Target, a minor capsid protein from Enterococcus (possibly one domain of it): MDLIDRIKDSVNTLSLPVKLTKGVLIAGKESLVIYPLAGSKVSQSYMDGAKDANINLEIAMSSKDGSLLENTLWQVQDYLDMLDDVPSSDGSYQFNHIEVTSKPYIAKLDETGWLVFMLTFQVNVTTKEEKAKWLKN

Starting binder, a 119-residue nanobody: EVQLVESGGGVVQPGGSLRLSCAASGSISGFRIGAWYRQAPGKQRELVALIYGVGSTESADSVKGRFTISRVNAKDTVYLQMNSLRPEDTALYYCYMFASSGGTLDDYWGQGTLVTVSS

Computed backbone of the complex, before any changes:
Amino acid sequence: MDLIDRIKDSVNTLSLPVKLTKGVLIAGKESLVIYPLAGSKVSQSYMDGAKDANINLEIAMSSKDGSLLENTLWQVQDYLDMLDDVPSSDGSYQFNHIEVTSKPYIAKLDETGWLVFMLTFQVNVTTKEEKAKWLKN
Amino acid sequence: EVQLVESGGGVVQPGGSLRLSCAASGSISGFRIGAWYRQAPGKQRELVALIYGVGSTESADSVKGRFTISRVNAKDTVYLQMNSLRPEDTALYYCYMFASSGGTLDDYWGQGTLVTVSS
Repeated sequence: MDLIDRIKDSVNTLSLPVKLTKGVLIAGKESLVIYPLAGSKVSQSYMDGAKDANINLEIAMSSKDGSLLENTLWQVQDYLDMLDDVPSSDGSYQFNHIEVTSKPYIAKLDETGWLVFMLTFQVNVTTKEEKAKWLKN
Repeated sequence: EVQLVESGGGVVQPGGSLRLSCAASGSISGFRIGAWYRQAPGKQRELVALIYGVGSTESADSVKGRFTISRVNAKDTVYLQMNSLRPEDTALYYCYMFASSGGTLDDYWGQGTLVTVSS
């Protein structure tokens, strides 16, 4: 399921000061990342084997600049709130809707002054059986 | 406080296999990412493989098809299965977790386990 890649590419159409990538935050560098959270769940199953699922996603950003963190994640949150469609490129899912579930918040401050801000959101999709393996955790 | 403990490192011949284990000493309540990093002498530390909380995985190109990261949810343990080992895989391997414990989100690092691939 290519959902995360499609959201990443969509968000990267914004003029953000840091490019959104999949994976882990990079220690000692300004970085902006997206990854799936545990607890994504099938919300409904259909007789043809299709499933509706709520997929929990998180965007995290690290920097020493708190204003940059707030402004960037506010921009992303506003964009996600307005996003009507994020179509799959390979047909592995049908996009239904997206909802920001946690406003940007400070998740970590280390002793060297690096901050981590986070934004959590949920995407509802329809997918077929083999594409739903990701949801079973 | 959570501490990560690596095990399974050692000396192995080229073409051999090792399985690294990383156990958390406390309960992980909000697992986001587990990963293995490695650092060879005189080199920068590099990401080898990662596993998301949902169970999906990614690997560095240099180890794709040879190394597999996995996780056991009930035991808060992350594994790295290393097959077809090569001399260039010789490094100190570090476990990493980005997770919550007791409602507090943090980065957790192990102290490392040494892997030596030599004939």

The target site comprises strand residues Ile34 to Pro36, Glu58, Ala107, Lys108, Val116 and Met118, with loop residues Lys22 to Ala27, Leu37, Ala38 and Asp110. Numbering is sequential along each chain and follows no antibody scheme. All structures and binding effects here are computed, not measured. Each variant is compared with its parent, the best design so far. The first parent is the starting nanobody, which has no reliable modelled position on the target.

Carrying glutamine in place of Tyr52 and arginine in place of Gly53, both in CDR2, the binder is predicted to attach less firmly. Neither parent nor variant docks convincingly, so contacts offer no explanation.

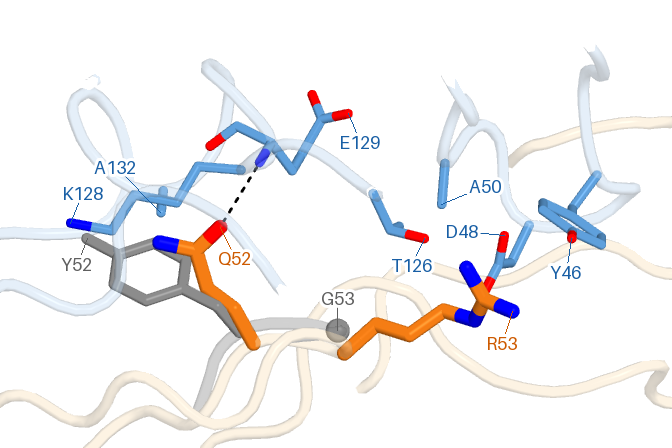
Gln52 and Arg53 with target Tyr46, Asp48 and Lys128, the parent laid onto the variant's pose; old side chains are gray, new ones orange and target residues blue. The close-ups each come from a single predicted structure, whose polar contacts are dashed; the description keeps to bonds found in a majority of the models.

Methionine in place of Val54 (CDR2), with arginine in place of Asp107 (CDR3), hurts predicted binding. One change lengthens a nonpolar side chain and the other reverses a charge, but the binder remains unsettled.

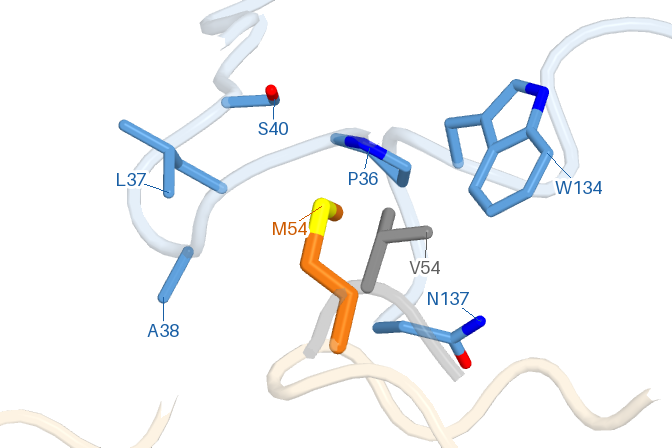
Methionine in place of Val54, with target Pro36, Leu37 and Trp134.

As for asparagine in place of Arg32 (CDR1), alanine in place of Gly53 and asparagine in place of Val54, the binder is expected to bind worse. No dependable pose emerges to show which change matters.

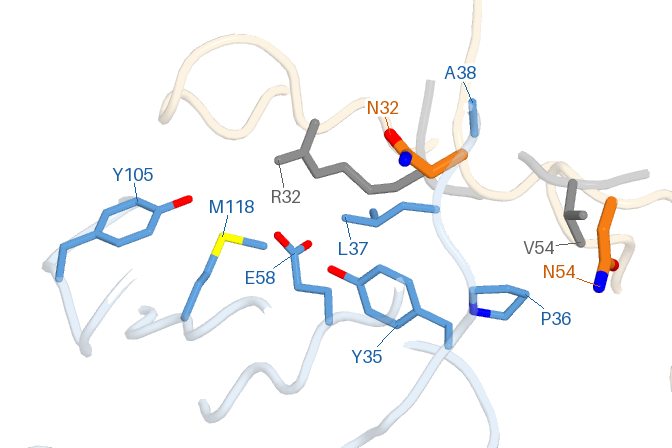
Asparagines in place of Arg32 and Val54, with target Tyr35, Leu37 and Glu58.

For valine in place of Ile33, in CDR1, the computed verdict is a loss. The side chain is one carbon smaller, and its contacts are uncertain in both forms.

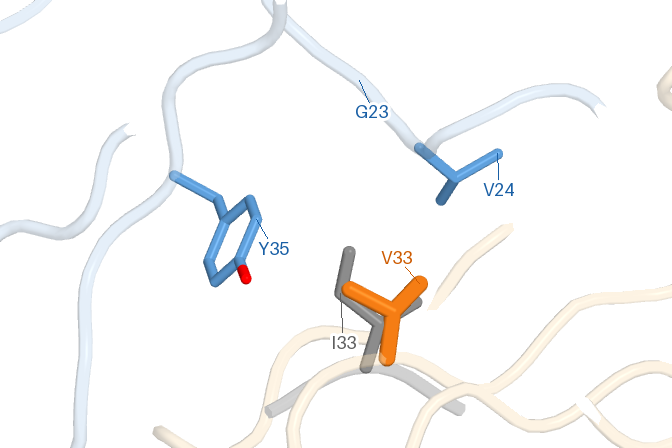
Valine in place of Ile33, with target Gly23, Val24 and Tyr35.

With phenylalanine in place of Leu105, in CDR3, predicted recognition of the target is poorer. The aromatic ring alone does not give this parent a defined interface.

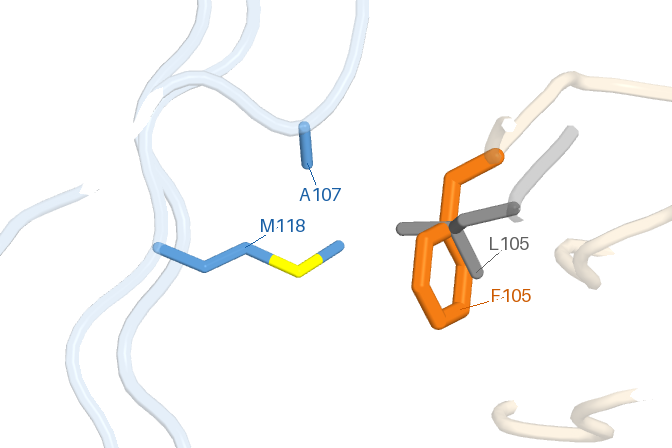
Phenylalanine in place of Leu105, with target Ala107 and Met118.

With glycine in place of Asp107, the modelled grip is looser than before. The change removes a charge and frees the backbone, but placement stays uncertain.

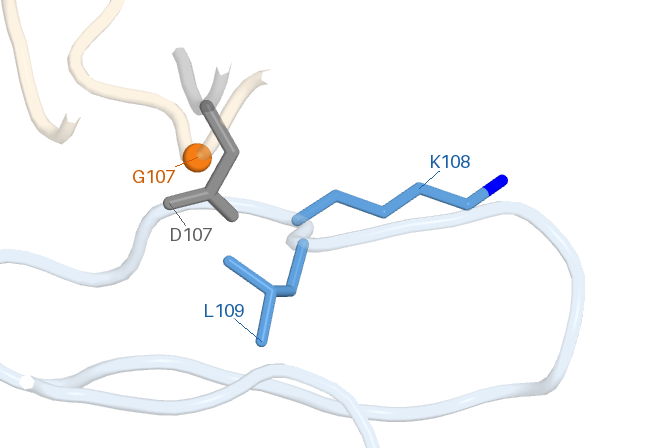
Glycine in place of Asp107, with target Lys108 and Leu109.

Carrying glutamine in place of the binder's Glu58, in CDR2, the nanobody is expected to attach less firmly. There are again no trustworthy contacts to interpret.

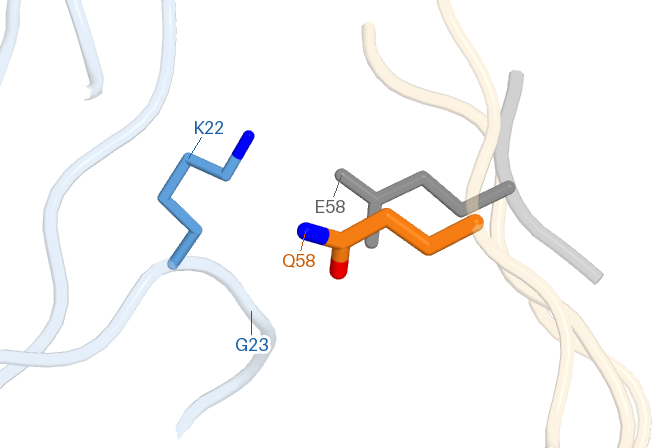
Glutamine in place of binder Glu58, with target Lys22 and Gly23.

The combination of phenylalanine in place of Leu50 (CDR2), isoleucine in place of Leu105 and leucine in place of Asp107 helps predicted binding. A well-defined pose now appears: Phe50 rests on target Gly23 and Val24, Ile105 on target Ala107 and Met118, and Leu107 on target Ala27. Nonpolar side chains meeting nonpolar patches plausibly explain the gain, though no single change can be credited. All three carry forward into the new parent.

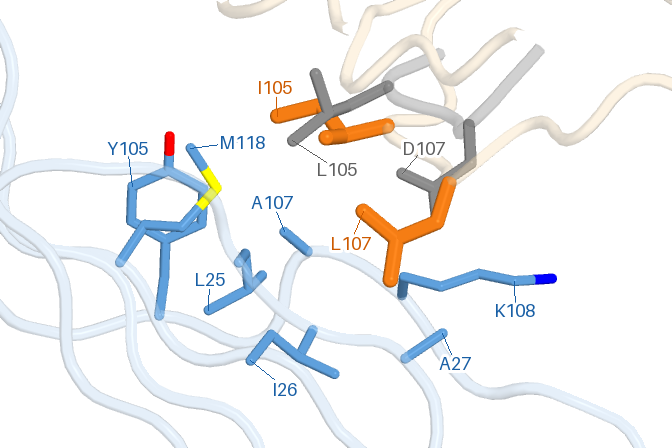
Isoleucine in place of Leu105 and leucine in place of Asp107, with target Ala27, Ala107 and Met118.

As for phenylalanine in place of Tyr96, in CDR3, the binder ends up binding worse in the model. The parent's tyrosine lies against target Val24 and hydrogen-bonds to the backbone of target Leu25. Phenylalanine lacks only the hydroxyl, yet the pose becomes unreliable, which suggests that this bond helps anchor the binder.

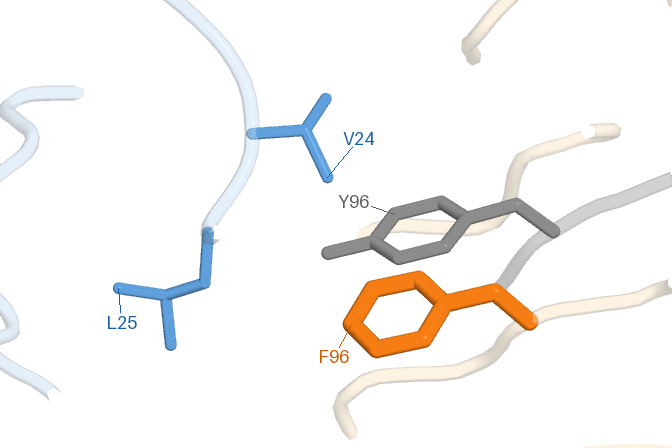
Phenylalanine in place of Tyr96, with target Val24 and Leu25.

For glutamine in place of Arg32 and valine in place of Leu107, the computed verdict is a large loss. In the parent, Arg32 lies on target Tyr35 and forms a salt bridge with target Glu58, while Leu107 meets target Ala27. The variant has no clear pose. Neutral glutamine cannot keep the salt bridge, a likely cause, although valine may contribute.

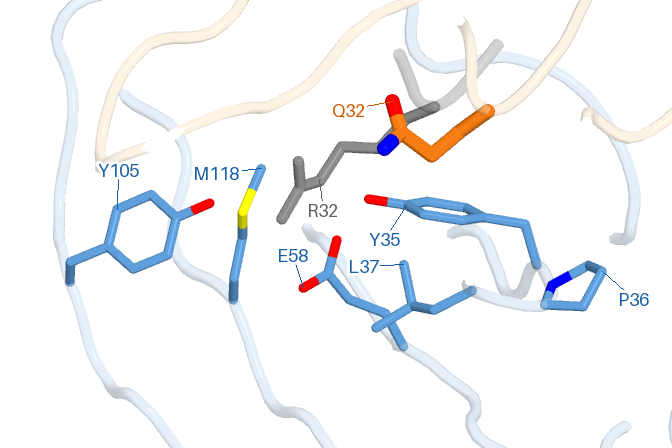
Glutamine in place of Arg32, with target Tyr35, Leu37 and Glu58.

With leucine in place of Val54 and arginine in place of Tyr96, predicted recognition is far poorer, and the binder no longer seats reliably. Leucine may crowd target Pro36 and Leu37, where valine sits. Arginine replaces the hydrogen-bonding ring with a flexible, charged chain beside nonpolar target Val24. Either change could be responsible.

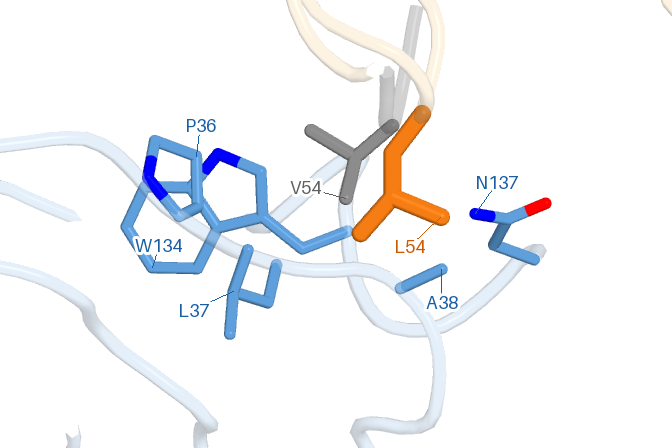
Leucine in place of Val54, laid onto the parent's pose, with target Pro36, Leu37 and Ala38.

With isoleucine in place of Tyr52, the modelled grip is much looser and the pose is lost. Tyr52 hydrogen-bonds to the backbone of target Gly23 and leans on target Tyr35 and Pro36. Isoleucine has neither hydroxyl nor flat ring, so nonpolar bulk alone appears insufficient here.

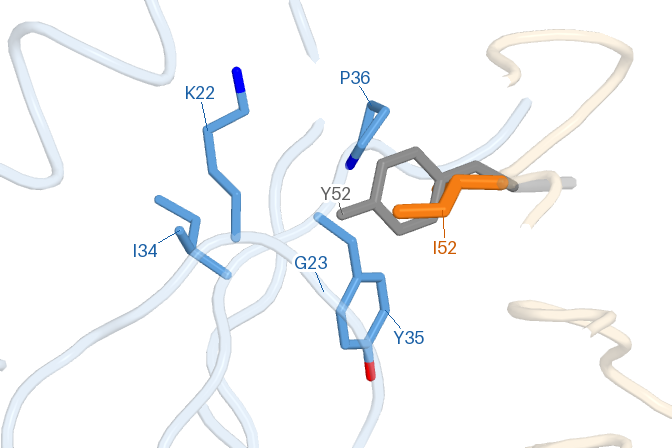
Isoleucine in place of Tyr52, laid onto the parent's pose, with target Gly23, Tyr35 and Pro36.

Carrying lysine in place of Arg32, serine in place of Gly53 and lysine in place of Ser56 (CDR2), the binder is predicted to attach less firmly. It does stay docked. Lys32 keeps the Tyr35 contact and Glu58 salt bridge on the target, and adds Leu37. Ser53 grazes target Pro36 to Ala38, where glycine has no steady partner, and position 56 trades a faint touch on target Pro36 for contact with target Trp134.

Elsewhere in this variant, Phe50 reaches target Lys22, binder Glu58 forms a salt bridge with that lysine, and Ile105 meets target Val116. However, Tyr52 loses its hydrogen bond to target Gly23, which may outweigh the added contacts.

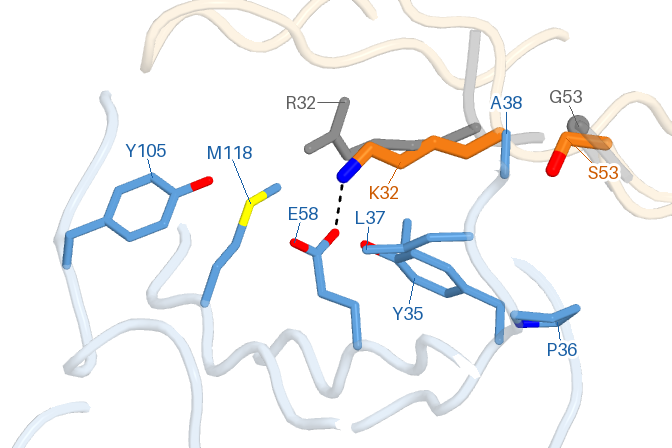
Lysine in place of Arg32 and serine in place of Gly53, with target Tyr35, Leu37 and Glu58.

Phenylalanine in place of Ile105 helps predicted binding. It keeps the packing on target Ala107 and Met118 and adds a main-chain hydrogen bond with Ala107. Binder Tyr52 also settles against target Gly23, and Phe98 against target Val116, although Asp106 comes near the like charge of target Asp110. Phe105 is unfavorable in the starting nanobody, so its benefit seems to depend on an established interface. This variant becomes the parent.

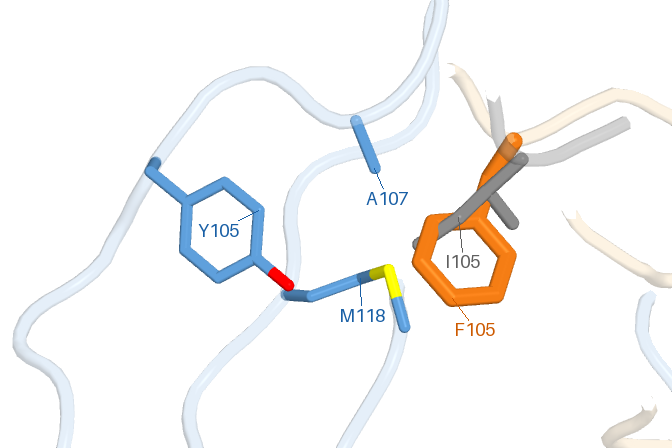
Phenylalanine in place of Ile105, with target Tyr105, Ala107 and Met118.

As for leucine in place of Phe98, in CDR3, the binder is expected to bind far worse. The parent's ring spans target Leu25, Val116 and Met118, linking loop and strand. The smaller leucine probably cannot fill this hydrophobic patch, and no stable placement remains.

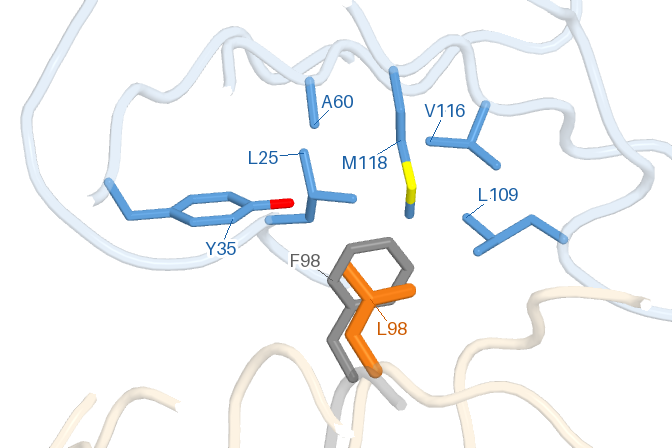
Leucine in place of Phe98, with target Leu25, Val116 and Met118.

For alanine in place of Val54 and glycine in place of Leu107, the computed verdict is a gain. Ala54 retains valine's contacts with target Pro36 and Leu37. Leu107 lies on target Leu25 in this parent, whereas Gly107 only brushes target Ala27. Binder Trp109 leaves Ala27, but Ile33 gains target Leu25, and Tyr96 gains target Ile26 and a hydrogen bond to the Ala27 backbone.

Less bulk may let the target loop nestle closer, though the two changes cannot be separated. Glycine at 107 is unfavorable in the starting nanobody, so context again seems to matter. Both changes are kept.

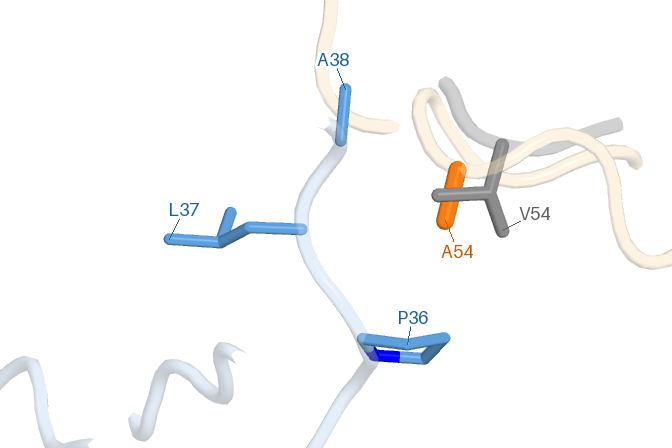
Alanine in place of Val54, with target Pro36, Leu37 and Ala38.

This last variant is the best overall, with a well-defined modelled interface and far better predicted binding than the start. It differs from the start by Phe50, Ala54, Phe105 and Gly107: EVQLVESGGGVVQPGGSLRLSCAASGSISGFRIGAWYRQAPGKQRELVAFIYGAGSTESADSVKGRFTISRVNAKDTVYLQMNSLRPEDTALYYCYMFASSGGTFDGYWGQGTLVTVSS

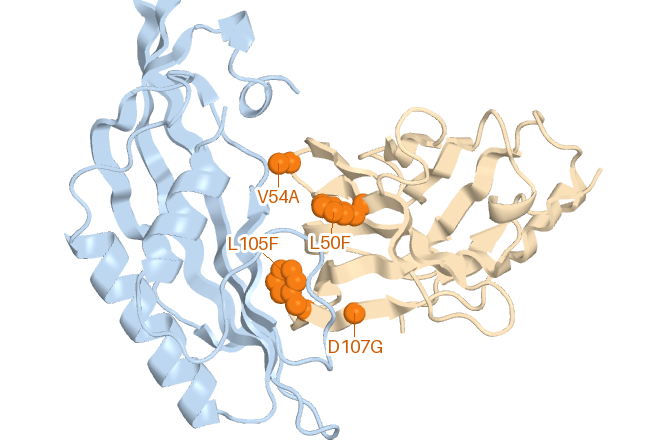
The final complex, with the target pale blue, the binder pale orange and side chains that differ from the start as orange spheres.

The predictions favor a binder that covers this target's nonpolar surface with aromatic rings and hydrogen-bonds to its exposed backbone. Tyr52 bonds to target Gly23, and Tyr96 to target Leu25 and Ala27. Phe98 covers target Leu25, Val116 and Met118, and Phe105 meets target Ala107 and Met118. Phe50, Ile33 and framework Tyr37 and Leu47 complete the packing around target Gly23 to Ile26.

A positive side chain appears to suit position 32, where arginine pairs with target Glu58. Binder Asp106 pairs with target Lys108, despite nearby Asp110. Small residues at 54 and 107 are favored together once the pose is established. The predictions argue against removing the hydroxyl at 96, replacing the rings at 52 or 98 with aliphatic side chains and, less certainly, neutralizing position 32, enlarging position 54 or adding contacts at the cost of a backbone hydrogen bond.